Q: What surface does this minibinder cover on HyCI, the bacterial hydrogenase 3 maturation endopeptidase?

A: It covers a hydrophobic patch formed by helices and an adjoining loop, with charged residues around the rim. Every structure and binding outcome discussed here is computed rather than measured.

Q: Here is the target: MRPLIKDLFEPVPGGVTLVITVGNGLRSDDGAGPYIAAKAAEPHPGVALLDAGDKPENVLDKAVSFKPARTIIIDAADFGGQPGDIRLLPEDAIPSNTLTTHTFPLPVVAKMIAEDTGSEIFFIGIQPKSMAFGEGLSDEVRAAADLIVQYISA

And here is the starting binder: SKEEREEEEMREIMAAVAEEETLEEKLLLIIEFNLQTKSQKVRWQLLDLWKKLHKMLEEQEARENQ

The predicted pose of the binder on its target:
């Protein structure tokens, strides 16, 4: 039974839903996460928001301090959809966009949160149109990001 | 004891990381160990180590671009 994406942003009994946005605002649609974080200034009660930018390993201490019951990680991801598609991804479907020396792996960050807090972990991908150097979201990705802002703020 | 095993595991990891020639090689090896370990404590120690070496790599790259 697969939950509707909007339902993931509802409060969980006895706990906090933590939203972590990941991305790089200098890389076109990879800026979706930072855009969501900037726009969702007042999350719904029971929802907390962390803007990890492109260094999710740096928010781990703060993330675990929330003691979340549910953690939702939002990132641009190429899952073969149409630009602006939003999809709940299994951990093994998060593209390995290259294990580089400049980034710490997002699945490891998620694993460390789950181990330390017992939190459920959900990955939400937004299908990019472009990841080229440059600021600004495509119309399709901006619409997707705005929808997620509505879910966080409802 | 669990703590003794974790200390030994971290010593073995540190020795292996020290054998790598470049910061880039060290960083990738630390990630491999982070994926393999079954110890939550070792996993956090590896993250701390990764962060320190990654900062050194960023500083090295900044100097090279001047």
């Amino acid at each position: 039974m697969r939950p509707l994406i909007k339902d993931l942003f509802e409060p969980v009994p006895g706990g906090v839903t933590l939203v972590i946005t990941v991305g790089n605002g200098l890389r076109s649609d990879d800026g979706a996460g930072p855009y969501i974080a900037a726009k969702a200034a007042e999350p719904h009660p029971g929802v907390a928001l962390l803007d990890a930018g492109d260094k999710p390993e740096n928010v781990l201490d703060k993330a675990v301090s929330f003691k979340p019951a549910r953690t939702i990680i939002i990132d641009a991801a190429d899952f073969g959809g149409q630009p602006g598609d939003i999809r709940l991804l299994p951990e093994d479907a998060i593209p390995s966009n290259t294990l580089t020396t400049h980034t710490f792996p997002l699945p490891v960050v998620a694993k460390m949160i789950a181990e330390d807090t017992g939190s459920e972990i959900f990955f939400i991908g937004i299908q990019p149109k472009s990841m080229a150097f440059g600021e600004g979201l495509s119309d399709e990705v901006r619409a997707a990001a705005d929808l997620i802002v509505q879910y966080i703020s409802a | 004891s669990k703590e003794e095993r974790e200390e030994e595991e971290m010593r073995e990891i540190m020795a292996a990381v020290a054998e790598e020639e470049t910061l880039e090689e060290k960083l990738l090896l630390i990630i491999e160990f982070n994926l393999q370990t079954k110890s939550q404590k070792v996993r956090w120690q590896l993250l701390d180590l990764w962060k320190k070496l990654h900062k050194m790599l960023e500083e090295q790259e900044a100097r090279e671009n001047q």

How do they meet?

A: The binder's second helix lies along the target's Leu99 to Val108. Its third runs from the target's Asp116, past Met112, Leu60 and Phe104, to His102 and Lys55.

Q: What happens when the binder takes Asn34→Leu + Gln40→Arg?

A: Predicted affinity is higher, making this the best design so far. Asn34 only grazes the target's Phe104 and Val108, whereas leucine packs against Phe104. At position 40, a hydrogen bond to the target's Asp116 becomes a salt bridge. Both substitutions make chemical sense, though their contributions cannot be separated.

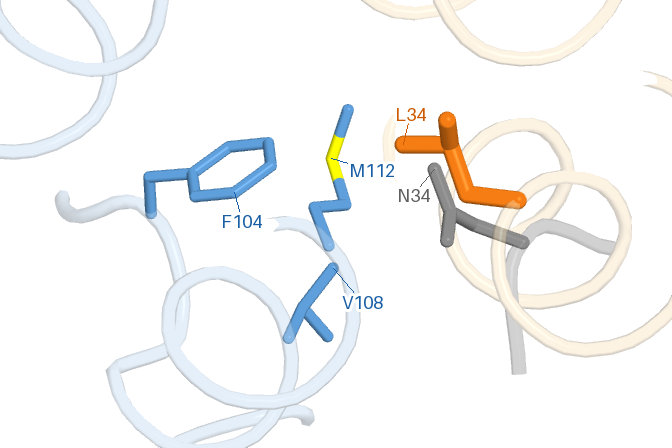
Asn34→Leu near Phe104, Val108 and Met112, with the old side chain gray, the new one orange and target residues blue. Throughout, dashed lines are the polar contacts of just the one model drawn; the text follows the consensus of the predictions, so the two can differ.

Q: Building on that, what about Glu24→Tyr + Glu61→Leu?

A: The prediction is about level, so neither is kept. Position 24 moves from the target's Thr101 to Leu99 and His102, while position 61 loses its hydrogen bond to His102. New packing may offset the lost bond.

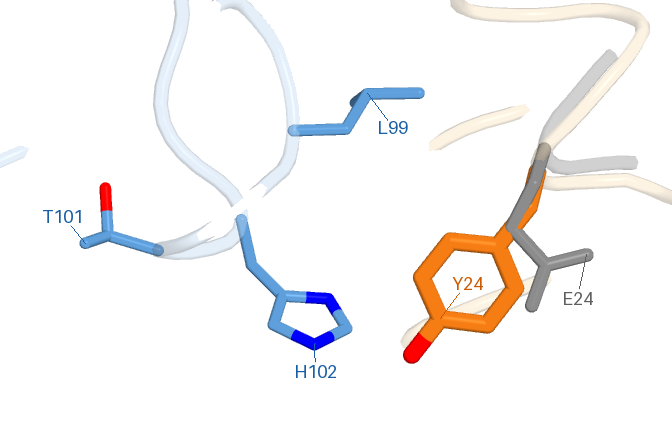
Glu24→Tyr beside the target's Leu99, Thr101 and His102.

Q: And Leu34→Tyr + Glu61→Lys?

A: This pair falls far behind the best design so far in the prediction. No reliable binding arrangement emerges, so there are no new contacts to interpret. Tyrosine could crowd the target's Phe104, or the charge reversal could disturb the contact with His102.

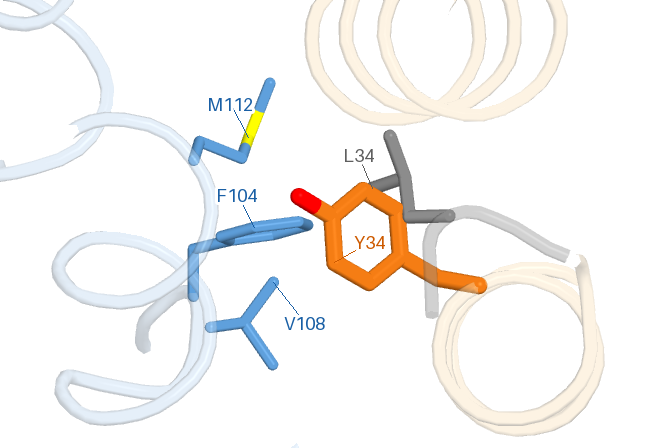
Leu34→Tyr with the target's Phe104, Val108 and Met112.

Q: How does Glu24→Ser + Ile31→Met fare?

A: It underperforms in silico. Serine hardly reaches the target's Thr101, which glutamate packs against. Methionine keeps isoleucine's contacts with the target's Phe104 and Pro105 and adds Leu99, but its flexibility may carry a cost. Either substitution could be responsible.

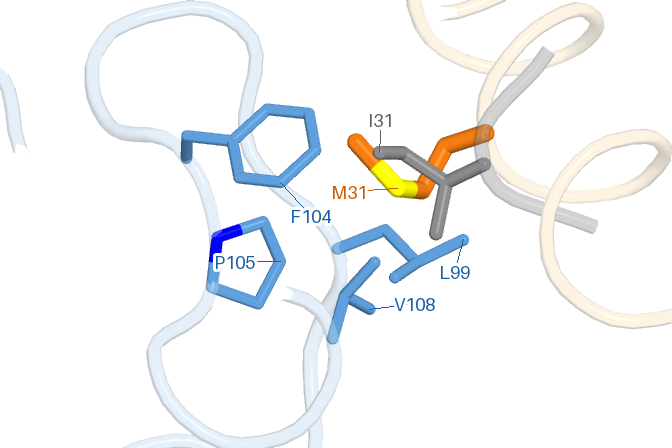
Ile31→Met among the target's Leu99, Phe104, Pro105 and Val108.

Q: What comes of Glu24→Tyr + Trp50→Val?

A: Predicted affinity is much lower. Trp50 spans the target's Glu57, Thr103 and Phe104, while valine reaches only Phe104. Tyr24 trades the target's Thr101 for Leu99. Since that tyrosine was tolerated in another pairing, losing the broad tryptophan ring is the likelier cause.

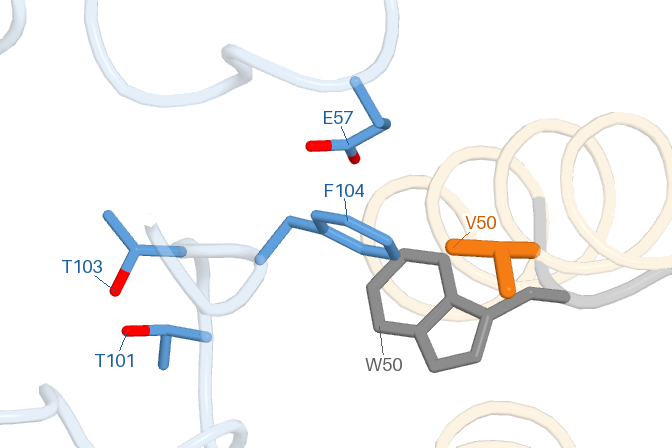
Trp50→Val facing the target's Glu57, Thr101, Thr103 and Phe104.

Q: What does Glu58→Arg do alone?

A: It makes little difference in silico and is not kept. The salt bridge to the target's Lys55 gives way to packing and a hydrogen bond with His102, apparently an even exchange.

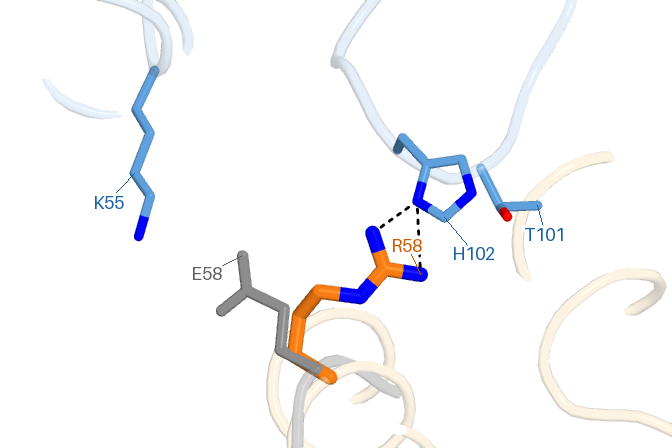
Glu58→Arg near the target's Lys55, Thr101 and His102.

Q: And Leu28→Met?

A: Predicted affinity is essentially unchanged, so leucine stays. Methionine retains the target's Thr101 but lets go of Leu99, suggesting that this contact matters little.

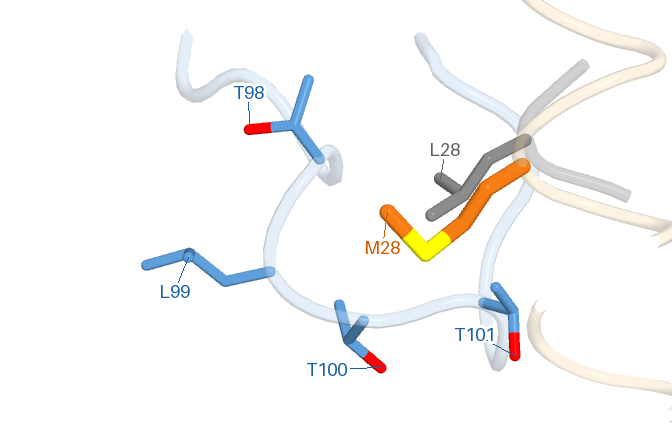
Leu28→Met along the target's Thr98, Leu99, Thr100 and Thr101.

Q: What is the outcome of Leu35→Tyr + His54→Asp?

A: The pair comes out ahead in the prediction and joins the best design so far. Position 35 keeps the target's Val108 and exchanges Lys111 for Pro105, a good partner for an aromatic ring. His54 hydrogen-bonds to the target's backbone at Thr101 and His102; aspartate still bonds to His102 and adds a salt bridge to Lys55, despite the like-charged Glu57 nearby. Either substitution, or both, may supply the gain.

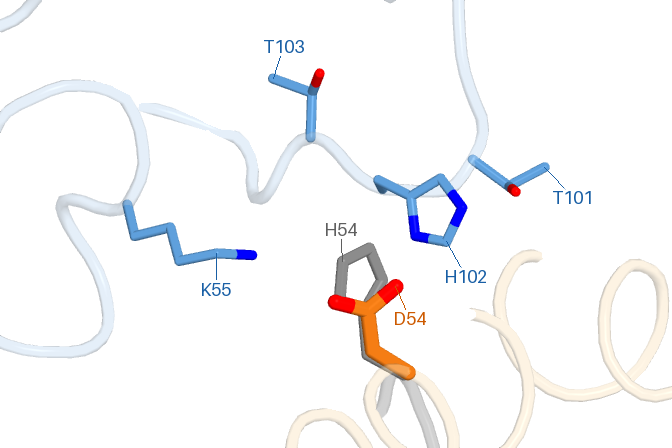
His54→Asp beside the target's Lys55, Thr101, His102 and Thr103.

Q: From there, what about Leu34→Trp + Glu61→Ser?

A: That design underperforms by a wide margin in silico. Leu34 now touches the target's Phe104 and Val108, but tryptophan leaves Phe104 for Lys111 and Met112, and the binder's Tyr35 loses the target's Pro105. Serine also gives up the hydrogen bond to the target's His102. The ring may be too bulky, though serine could share the blame.

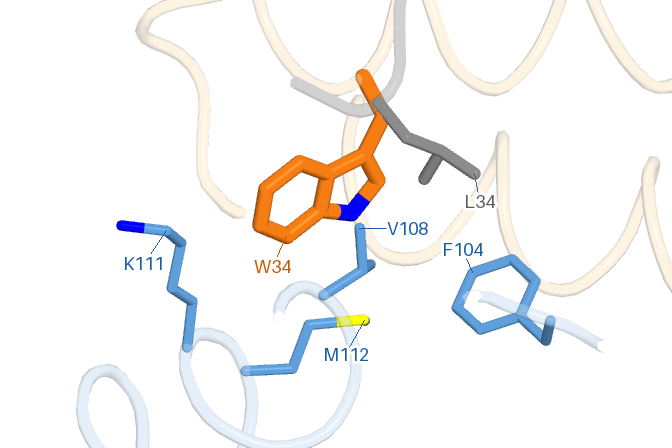
Leu34→Trp among the target's Phe104, Val108, Lys111 and Met112.

Q: And Leu34→Phe by itself?

A: Predicted affinity is lower. Phenylalanine touches the target's Phe104 and Val108 just as leucine does, yet the binder's Tyr35 again loses the target's Pro105. All the aromatics tried here may be too large to let the helix sit well.

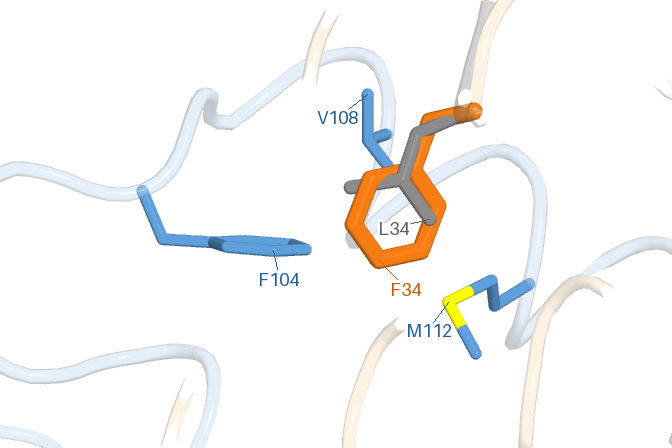
Leu34→Phe against the target's Phe104, Val108 and Met112.

Q: How does Arg43→Met + Leu47→Met compare?

A: It comes out behind in the prediction. Met43 sheds arginine's like-charge encounter with the target's Lys111, but also its salt bridge to Glu115. Met47 touches the target's Leu60, Phe104 and Met112, as leucine does. The binder even gains backbone hydrogen bonds to the target's Lys111, so the contacts do not clearly explain the decline.

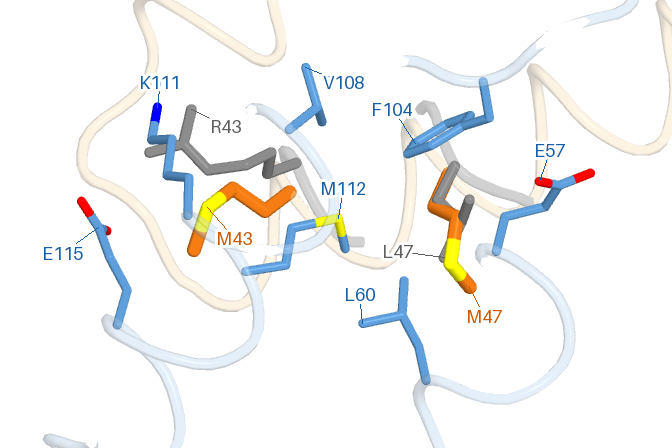
Arg43→Met + Leu47→Met facing target residues including Leu60, Phe104, Lys111, Met112 and Glu115.

Q: What happens with Trp50→Ser?

A: Predicted affinity is far lower. Tryptophan covers the target's Glu57, His102, Thr103 and Phe104, whereas serine merely brushes Phe104. The binder's Ile31 also loses the target's Phe104. Together with the valine result, this suggests that the large ring anchors the interface.

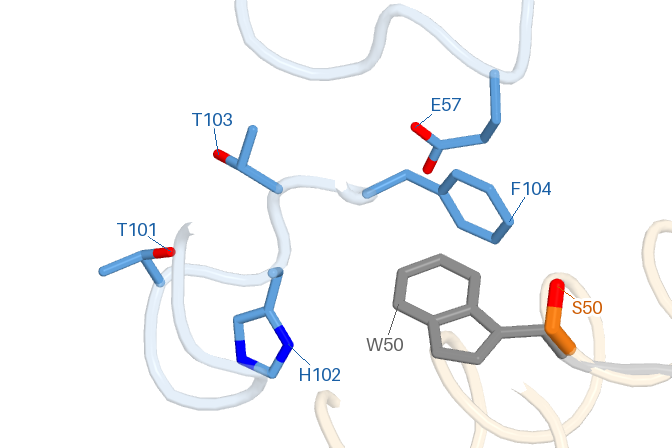
Trp50→Ser opposite the target's Glu57, Thr101, His102, Thr103 and Phe104.

Q: What about Glu24→Leu + Leu27→Met?

A: These underperform in silico. Both positions shift from the target's Thr101 to His102, while the binder's Glu61 loses its hydrogen bond to that histidine, and its Asp54 and Glu58 stop packing there. The newcomers may displace better partners.

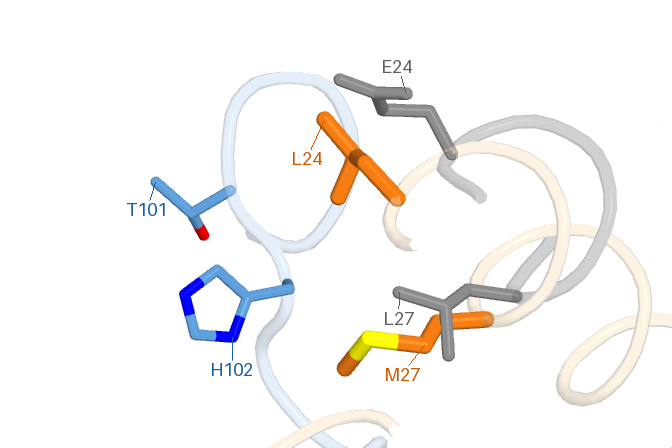
Glu24→Leu + Leu27→Met near the target's Thr101 and His102.

Q: And Leu27→Gln + Glu61→Gln?

A: The prediction puts this design behind. Position 27 swaps a faint contact with the target's Thr101 for one with His102, and Gln61 loses glutamate's hydrogen bond to His102. That bond also vanished in the level trial with Leu61, so its loss may not be the whole explanation.

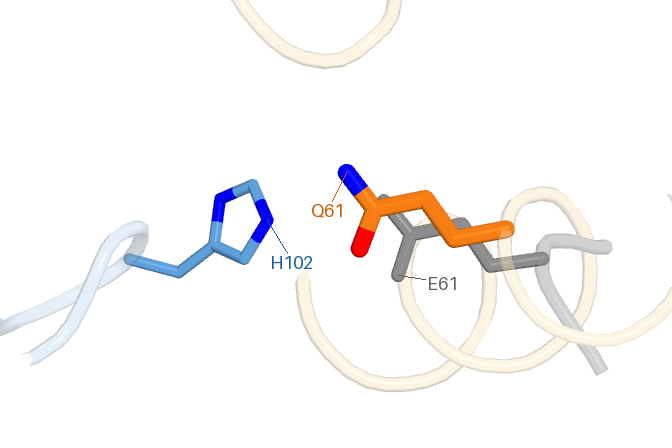
Glu61→Gln beside the target's His102.

Q: What does Arg43→Ser do?

A: It outperforms in silico and becomes the best design so far. Serine keeps contact with the target's Met112, giving up both the salt bridge to Glu115 and the like charge near Lys111. The binder's Leu34 and Thr37 gain backbone hydrogen bonds to that lysine, although its Asp54 loses the bridge to the target's Lys55. Relieving repulsion probably helps, but the Met43 design did that too and fell behind, so small size may matter, or Met47 may have masked a benefit.

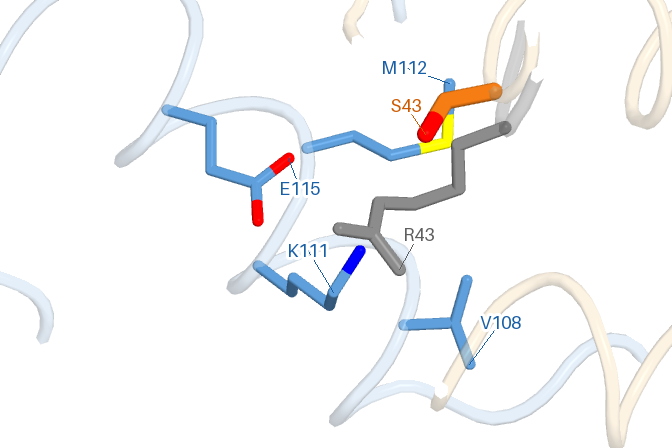
Arg43→Ser near the target's Val108, Lys111, Met112 and Glu115.

Q: With that in place, how about Glu24→Lys + Ile31→Val?

A: Predicted affinity is lower. Lysine leaves the target's Thr101 and scarcely meets Thr100, while the shorter valine keeps Pro105 but no longer reaches Phe104. Either loss of packing could account for it.

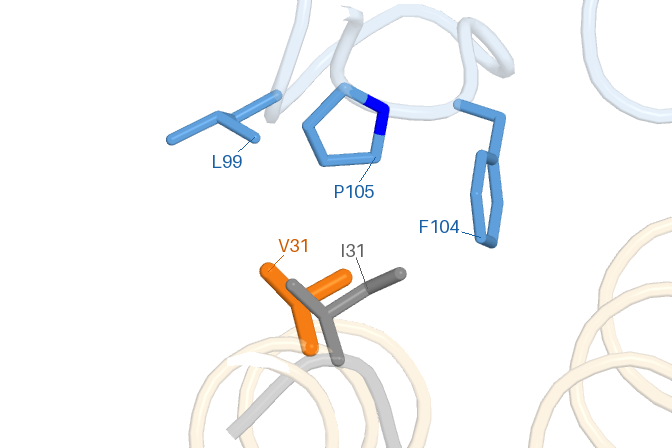
Ile31→Val beside the target's Leu99, Phe104 and Pro105.

Q: And Arg40→Ile + Glu58→Ile?

A: The two designs are about even in the prediction, so neither substitution is kept. Arg40 by now only packs against the target's Asp116; isoleucine does so too and adds Met112. Ile58 trades the salt bridge with the target's Lys55 for packing on His102. Hydrophobic contact may compensate for charge here.

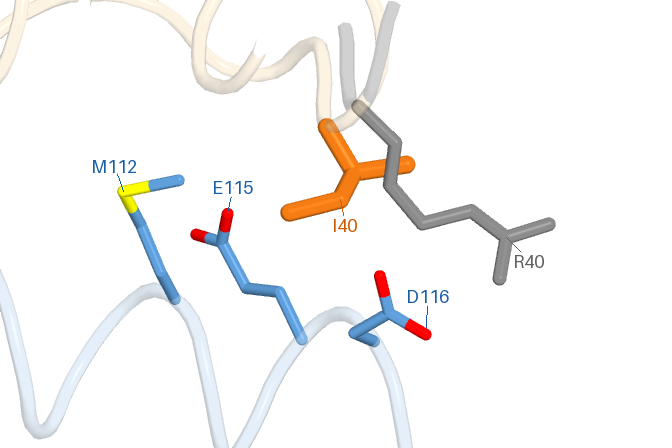
Arg40→Ile near the target's Met112, Glu115 and Asp116.

Q: Which design is best overall?

A: The one carrying Asn34→Leu + Leu35→Tyr + Gln40→Arg + Arg43→Ser + His54→Asp. Its predicted affinity is far higher than the starting binder's, and its interface is modelled with confidence.

Its sequence is: SKEEREEEEMREIMAAVAEEETLEEKLLLIIEFLYQTKSRKVSWQLLDLWKKLDKMLEEQEARENQ

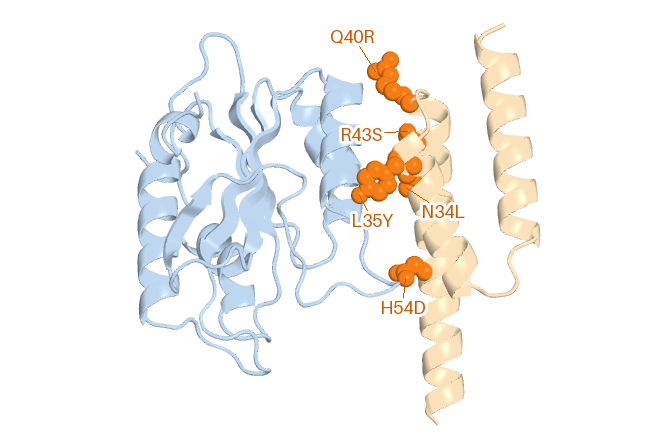
The whole final complex, with the target pale blue, the binder pale orange and side chains that differ from the start as orange spheres.

Q: What does this target want from a binder?

A: The predictions favor well-fitted hydrophobic side chains around the target's Phe104. In the binder, that means a broad tryptophan at 50, a medium-sized leucine at 34, and probably isoleucine at 31 and leucine at 47. The binder's Trp44, never varied, covers the target's Leu60, Val64 and Met112.

At the rim, they favor a small, uncharged residue at binder position 43, near the target's Lys111. The binder's Tyr35 against the target's Pro105 and its Asp54 bonding to His102 are favored as a pair. Binder positions 28, 40 and 58 look more permissive.

The predictions argue against shrinking the binder's Trp50, putting aromatics at 34 or leaving a positive charge at 43. More tentatively, they discourage crowding the target's His102 with hydrophobic side chains that displace its polar partners.